Designing a nanobody against the calponin-homology domain of smoothelin-like protein 1

The starting design was a 119-residue nanobody (VHH) set against the calponin-homology domain of human smoothelin-like protein 1. All structures and binding effects here were computed, not measured, and may be mistaken.

Target sequence: GGVKNMLLEWCRAMTKKYEHVDIQNFSSSWSSGMAFCALIHKFFPDAFDYAELDPAKRRHNFTLAFSTAEKLADCAQLLDVDDMVRLAVPDSKCVYTYIQELYRSLV

Starting nanobody: EVQLLESGGGLVQPGGSLRLSCAASGRTSSALNMAWFRQAPGKERELVSEILGKFTIKYADSVKGRFTISRDNSKNTLYLQMNSLKPEDTAVYYCNALIFVDGPFVNYWGQGTLVTVSS

Predicted structure:
């Protein structure tokens, strides 16, 4: 409903100027891991160098994003990196759940 | 309707201090990102300081150590404490907030408050 749309628009607003990111949903837009990295980098720009990231290096991107959010924002790693890499397109309910937790931790 | 109302500007001597306030109002207002910008005559508007969420506070290099941004969520009010003011701080200061109202997040701007630093 309204909360899901607000979270999607939040993700879009926070990542507007980030290369390789165009968030349209809670599934395919998150496949490369770049969207997670961009969103977290927006809140912690000194945590890592976004410009050096490669969309093809999915395992690296997921690992970096989830560990950074846990370390710096106390956001639990609700998504398993192995599962995210195994699936070509992540499960939208799982991504939505993580983004809800991330929003709560950061905002 | 969302509105931002700045106050606290004025004339002050070099080395002096001012505290700017920005009150946000509106039925659904809960600012996600709030910031102060300034614009000096003949110059482009520049970011002075911003608060993004719980953890991120940024300052322009020219104001670090002299200005402090803060927010009182219970009053929906953003503050800018300006110490050790210099003539180059003379500008119109604008409040900016990123707010979700009825669609994408939208930047809202106040009308500005003039700060003049002059001996």
């Amino acid at each position: 409903g309204g909360v899901k749309n607000m979270l999607l628009e939040w993700c879009r607003a926070m990542t507007k100027k980030y290369e390789h990111v165009d968030i349209q949903n809670f599934s395919s837009s998150w496949s490369s891991g770049m969207a997670f990295c961009a969103l977290i980098h927006k809140f912690f720009p000194d945590a890592f160098d976004y410009a050096e990231l490669d969309p093809a290096k999915r395992r690296h991107n997921f690992t970096l994003a989830f560990s950074t959010a846990e370390k710096l924002a106390d956001c639990a790693q609700l998504l398993d990196v192995d599962d995210m890499v195994r699936l070509a397109v992540p499960d939208s309910k799982c991504v939505y759940t993580y983004i809800q937790e991330l929003y709560r931790s950061l905002v | 309707e969302v509105q931002l109302l700045e106050s606290g500007g004025g004339l002050v001597q070099p080395g002096g201090s001012l505290r700017l306030s920005c009150a946000a109002s509106g039925r659904t207002s809960s600012a996600l990102n709030m910031a102060w910008f300034r614009q000096a005559p003949g110059k482009e508007r520049e970011l002075v300081s911003e608060i993004l969420g719980k953890f991120t506070i940024k300052y322009a290099d020219s104001v670090k150590g002299r200005f402090t941004i803060s927010r009182d969520n219970s009053k929906n009010t953003l503050y800018l404490q300006m110490n050790s003011l210099k003539p180059e701080d003379t500008a119109v200061y604008y409040c900016n907030a990123l707010i979700f109202v009825d669609g994408p997040f939208v930047n809202y701007w106040g009308q500005g408050t003039l700060v003049t630093v002059s001996s």

Residues are numbered sequentially along each chain, not by an antibody convention. All three binding loops met a mostly helical surface. In CDR1, Leu32 lay against target Trp10, Met14 and Val107. In CDR2, Leu52, Lys54, Phe55 and Thr56 mainly engaged the target around Phe43 and Leu106. In CDR3, Phe100 and Phe105 rested on the target helix bearing Met6 and Glu9. Each mutant was made from the best design so far, and every mutation was in the binder.

1. L52H replaced a leucine that touched target Met14, Lys42 and Phe43. When it was modeled, the complex was greatly destabilized relative to the starting design, so leucine stayed. No reliable pose emerged, but a polar ring probably suited this largely greasy patch poorly.

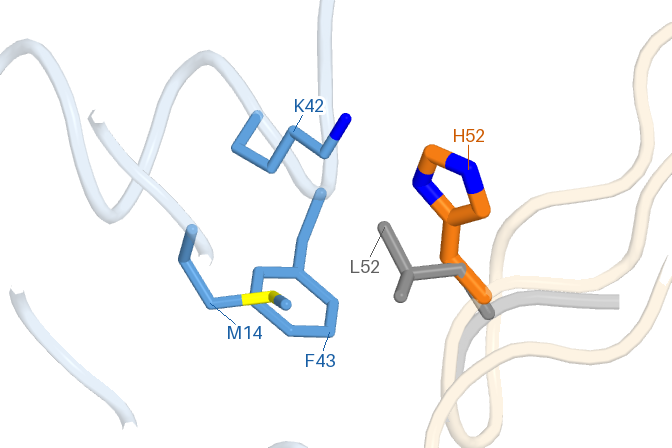
L52H is shown with target Met14, Lys42 and Phe43, with the old side chain gray, the new one orange and target residues blue. Each close-up shows one of several predicted models, with close polar atoms joined by dashes; the text goes by what most predictions agree on, which may be fewer bonds.

2. F105I changed a ring that lay across target Met6, Glu9, Trp10 and Ala13. The mutant was predicted to associate less readily than the starting design and was dropped. Its placement was uncertain, though isoleucine may have covered less of the helix than a broad, flat ring.

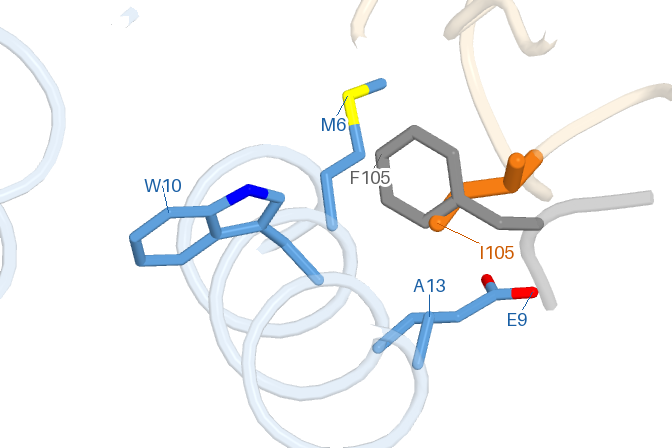
F105I is shown with target Met6, Glu9, Trp10 and Ala13.

3. L32V shortened the CDR1 side chain that met target Trp10, Met14 and Val107. It was a predicted gain for binding and gave the best design so far. Val32 kept only the Trp10 contact in this model. The contacts did not explain the gain, although a smaller hydrophobic residue may have fitted with less strain.

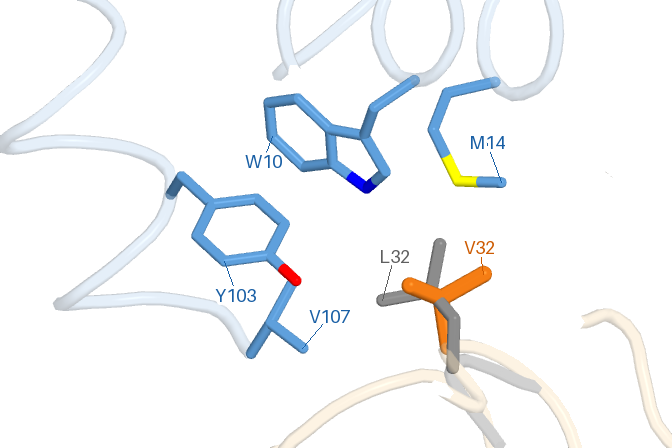
L32V is shown with target Trp10, Met14, Tyr103 and Val107.

4. N33S/F100Y changed a CDR1 asparagine with no lasting target contact and a CDR3 ring resting on target Met6 and Glu9. The expected effect on affinity was beneficial, and both mutations were carried forward. Ser33 likewise found no regular partner, while Tyr100 kept the packing and added a hydrogen bond to target Asn5. That bond was a plausible cause, but neither mutation was tested alone.

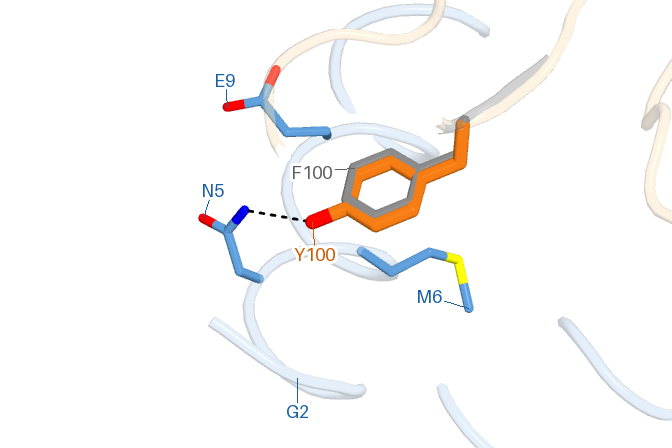
F100Y is shown with target Gly2, Asn5, Met6 and Glu9.

5. T56G/Y100F altered two hydrogen-bonding residues: Thr56 bonded to the backbone of target Phe43, and Tyr100 to target Asn5. The mutant was expected to bind far less avidly than the best design so far and was discarded. Gly56 only grazed Phe43, and Phe100 kept its packing without the bond. Either loss, or extra loop flexibility from glycine, could have contributed.

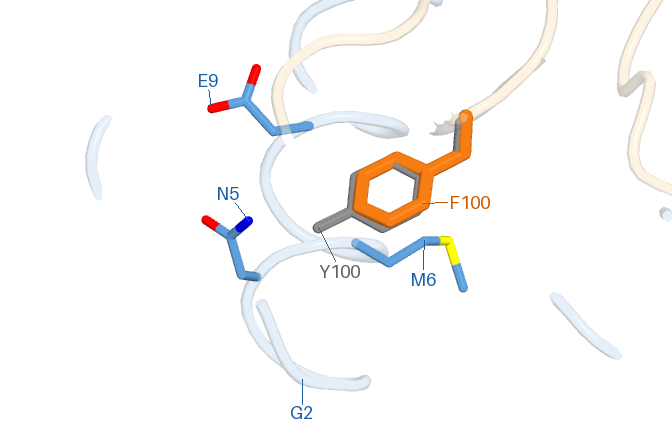
Y100F is shown with target Gly2, Asn5, Met6 and Glu9.

6. L52A put a methyl side chain where leucine met target Met14, Lys42 and Phe43. In the model the complex was strongly destabilized, and Leu52 was retained. Ala52 made only faint contact with Phe43, suggesting that it was too short to fill the patch.

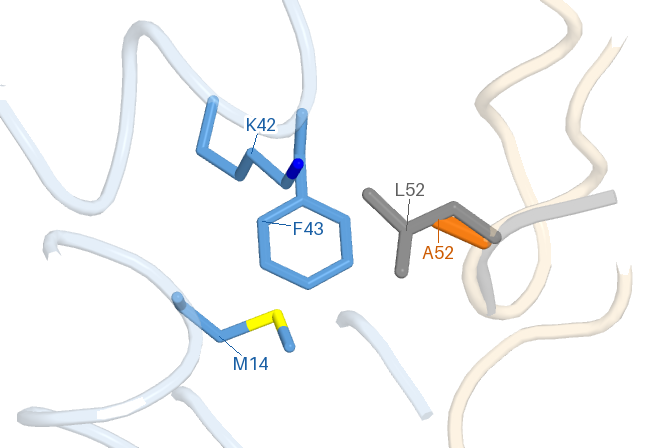
L52A is shown with target Met14, Lys42 and Phe43.

7. F55G/Y100F changed the CDR2 ring touching target Phe44, Ala73 and Leu106, along with the tyrosine bonded to target Asn5. The mutant was computed to associate far less readily than the best design so far and was set aside. It could not be placed reliably. Lost hydrophobic bulk, a looser loop and the missing hydroxyl were all possible causes.

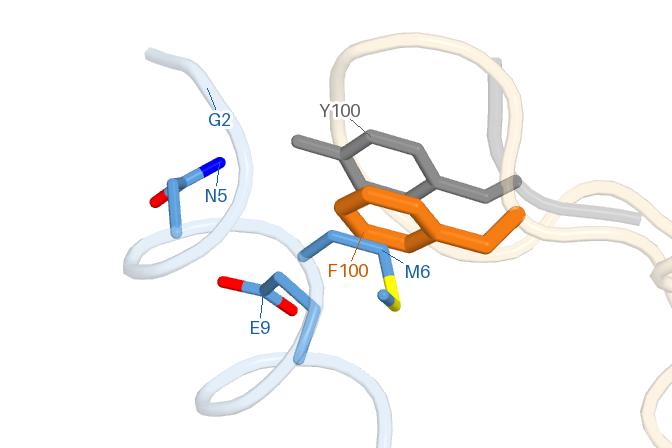
Y100F is shown with target Gly2, Asn5, Met6 and Glu9, with the mutant laid onto the earlier design's pose.

8. G53I added a branched side chain to a CDR2 glycine that lightly brushed target Phe43, Leu106 and Val107. It was a large predicted loss for binding, so glycine stayed. With no dependable structure, the reason was open: there may have been no room, or the loop may have needed backbone angles that favor glycine.

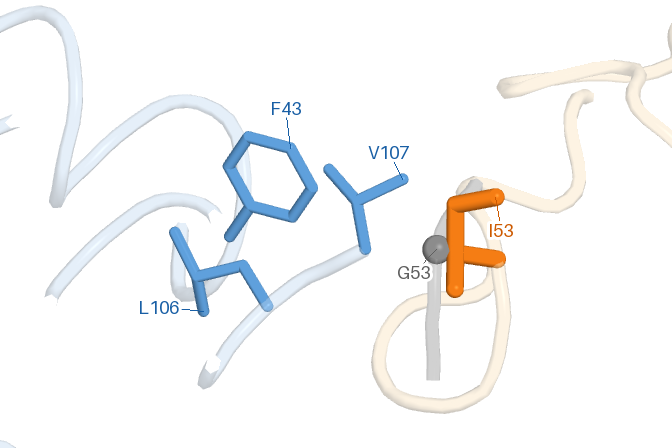
G53I is shown with target Phe43, Leu106 and Val107.

9. G103Y placed an aromatic ring on a CDR3 glycine that skimmed target Asn5 and Glu9. The computed effect on affinity was strongly detrimental, and the mutation was dropped. Tyr103 hardly reached Asn5, and binder Phe105 lost its contact with target Ala13. The ring probably disturbed the loop while adding little packing of its own.

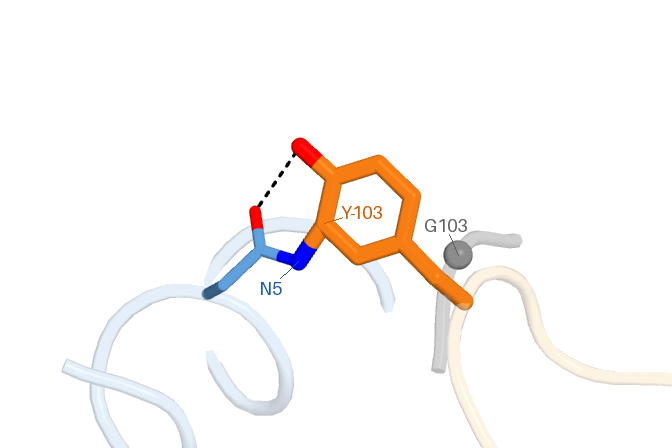
G103Y is shown with target Asn5.

10. L52W enlarged the residue lying against target Met14, Lys42 and Phe43. The mutant was expected to bind less avidly than the best design so far and was not kept. Trp52 touched Lys42 and Phe43 and hydrogen-bonded to the Lys42 backbone, but it lost Met14, and binder Phe55 lost target Ala73. The new bond apparently did not repay the altered fit.

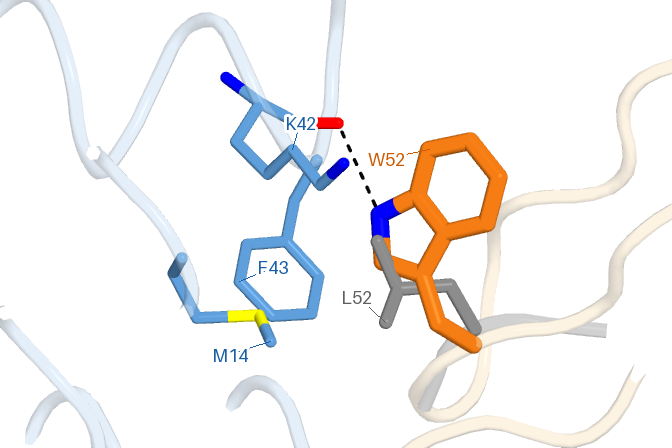
L52W is shown with target Met14, Lys42 and Phe43.

11. L52Y/G53R changed both the leucine on target Met14, Lys42 and Phe43 and the glycine near target Phe43, Leu106 and Val107. When the pair was modeled, the complex was greatly destabilized, and neither mutation was adopted. No trustworthy pose was found. Crowding seemed plausible, since larger residues had already fared poorly at each position separately.

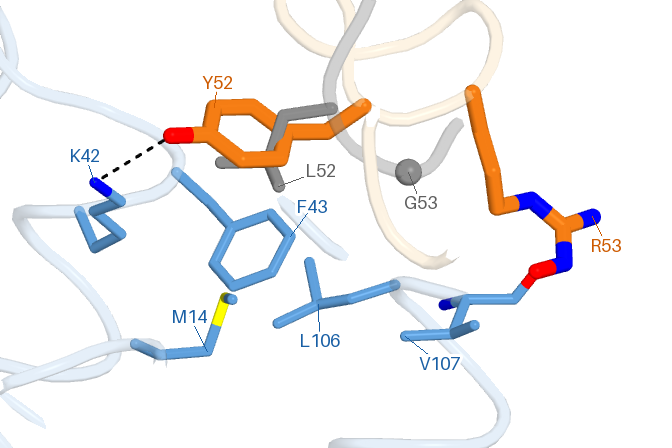
L52Y/G53R is shown with target Met14, Lys42, Phe43, Leu106 and Val107.

12. K58Y/Y100F replaced a CDR2 lysine close to the like charge of target Lys42, together with the tyrosine bonded to target Asn5. The mutant was predicted to associate less readily than the best design so far and was dropped. Tyr58 had no consistent target contact, and Phe100 stayed on Met6 and Glu9 without the bond. Any relief of repulsion was apparently outweighed, though the two effects could not be separated.

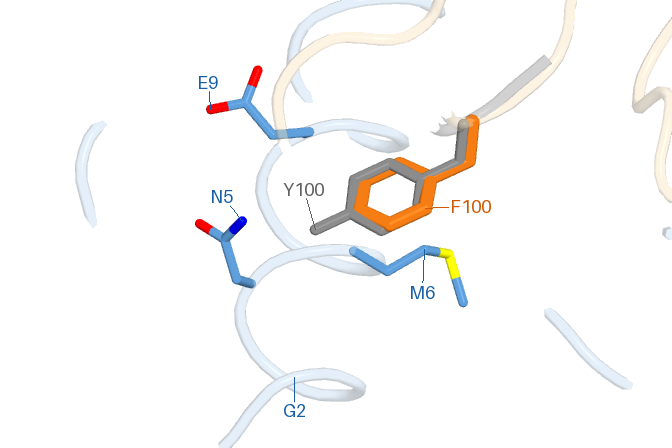
Y100F is shown with target Gly2, Asn5, Met6 and Glu9.

13. G53N/Y100M changed the glycine beside target Phe43, Leu106 and Val107, and the tyrosine engaging target Asn5, Met6 and Glu9. The pair was a large computed loss for binding and was discarded. The pose was unresolved. Position 53 may again have resisted a side chain, but methionine also lacked tyrosine's ring and hydroxyl.

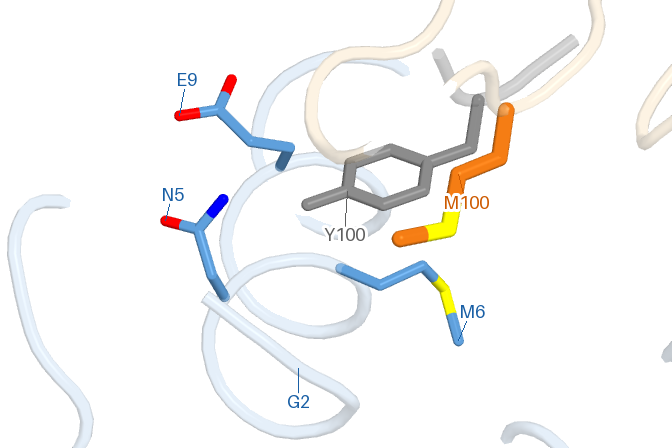
Y100M is shown with target Gly2, Asn5, Met6 and Glu9, with the mutant laid onto the earlier design's pose.

14. F55I put a branched aliphatic residue in place of the ring touching target Phe44, Ala73 and Leu106. The predicted effect on affinity was beneficial, and this mutant became the best design so far. Ile55 kept Phe44 and Leu106 but gave up Ala73, while binder Lys54 regained a contact with target Ser105 seen in the starting design. A more compact hydrophobic residue may have let the loop settle better.

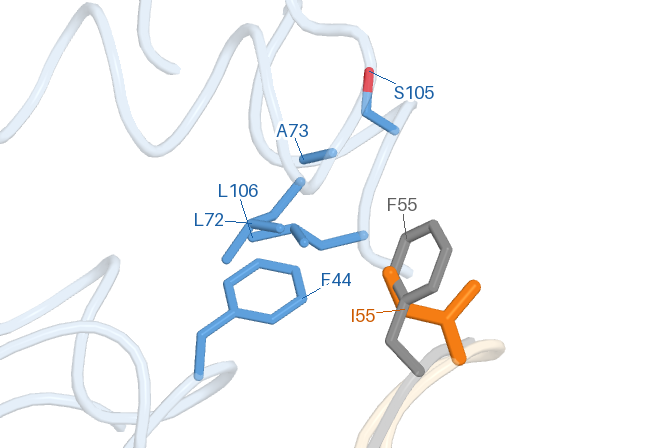
F55I is shown with target Phe44, Leu72, Ala73, Ser105 and Leu106.

15. Y100D/P104R introduced two charges into CDR3, where tyrosine engaged target Asn5, Met6 and Glu9 and proline just reached Glu9. The mutant was expected to bind far less avidly than the best design so far and was not kept. Asp100 only brushed Met6, Arg104 found no stable partner, and binder Val32 lost target Trp10. Removing the ring, placing an acid near Glu9 and losing proline's rigidity could each have mattered.

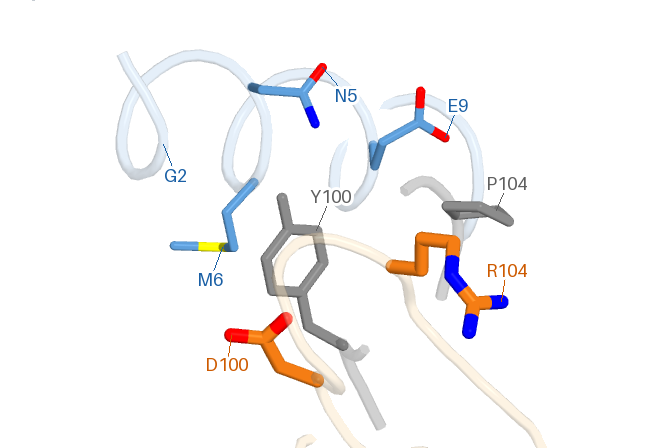
Y100D/P104R is shown with target Gly2, Asn5, Met6 and Glu9.

16. K54F replaced a CDR2 lysine that hydrogen-bonded to the backbone of target Arg104, lay along Ser105, Leu106 and Val107, and shared a main-chain hydrogen bond with Leu106. The modeled complex was strongly destabilized, so lysine stayed. Phe54 kept only the main-chain bond and the Val107 contact. Binder Thr56 also lost its packing against target Phe43, and binder Lys58 its bond to the backbone of target Lys42. Lysine's slender chain and charged tip probably helped seat the whole loop.

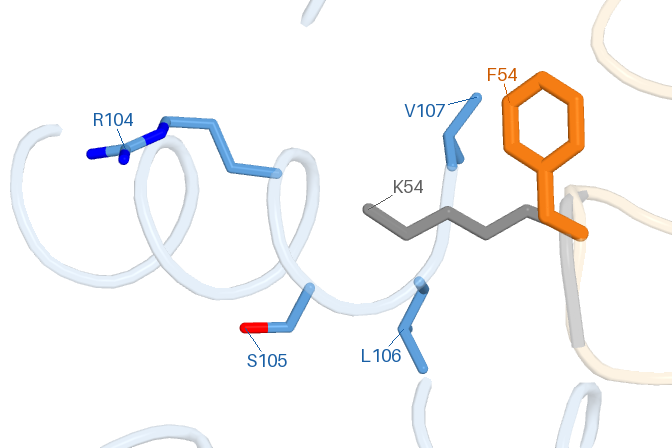
K54F is shown with target Arg104, Ser105, Leu106 and Val107.

17. P104K put a positive charge in place of the CDR3 proline that skimmed target Glu9. The mutant was predicted to associate about as readily as the best design so far and was not adopted. Lys104 also made only slight contact with Glu9, suggesting that nearby opposite charges did not form a useful pair here.

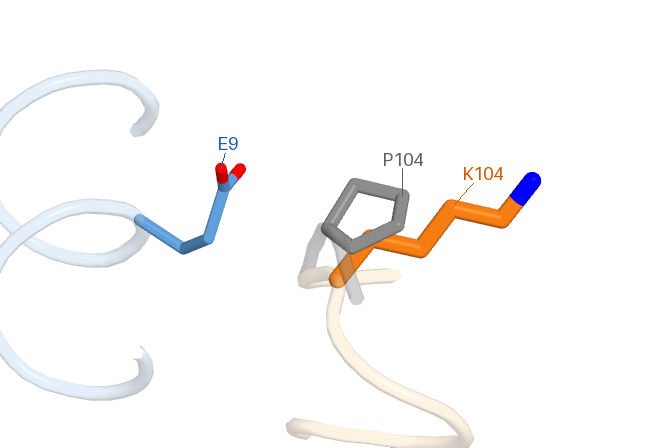
P104K is shown with target Glu9.

18. N107D made an acid of a CDR3 asparagine that had no persistent target contact. It was roughly binding-neutral in the prediction, and asparagine was kept. Binder Asp107 did not engage the target either, which probably explained the small effect.

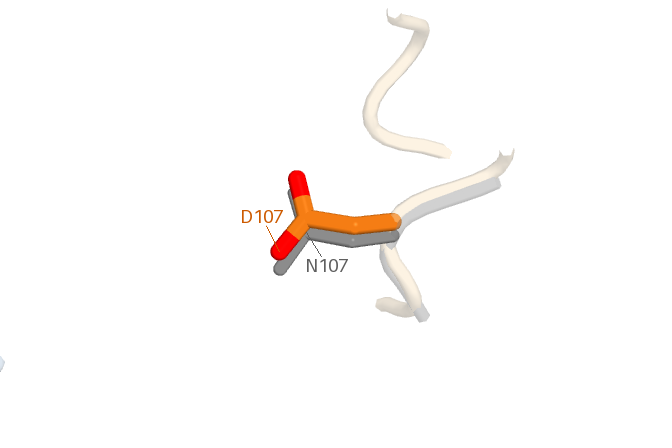
N107D is shown with no target residue close enough to be drawn.

The best design overall was mutant 14, carrying L32V/N33S/F55I/F100Y. It was predicted to bind far better than the starting design, and its interface was modeled with confidence.

Final nanobody: EVQLLESGGGLVQPGGSLRLSCAASGRTSSAVSMAWFRQAPGKERELVSEILGKITIKYADSVKGRFTISRDNSKNTLYLQMNSLKPEDTAVYYCNALIYVDGPFVNYWGQGTLVTVSS

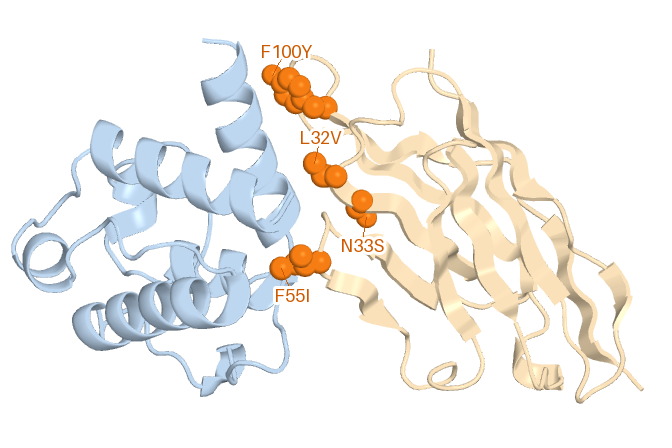
The whole final complex is shown with the target pale blue, the binder pale orange and the side chains that differ from the start as orange spheres.

The predictions favored a closely fitted CDR2. That meant a medium-sized hydrophobic Leu52 against target Met14, Lys42 and Phe43, glycine at 53, and a compact Ile55 against target Phe44 and Leu106. Binder Lys54, Thr56 and Lys58 supplied hydrogen bonds to the target backbone, although only Lys54 was tested alone. In CDR1, the smaller Val32 was preferred to leucine, and it met target Trp10 and Val107 in the final model.

Along the target helix bearing Met6 and Glu9, the predictions favored aromatic CDR3 residues: Phe105 and, on the evidence of paired mutations only, Tyr100 with its bond to target Asn5. They argued against polar, tiny or bulky residues at binder position 52, large side chains in place of Gly53 or Gly103, and phenylalanine in place of Lys54. Adding a charge at binder position 104 or 107 offered no predicted gain.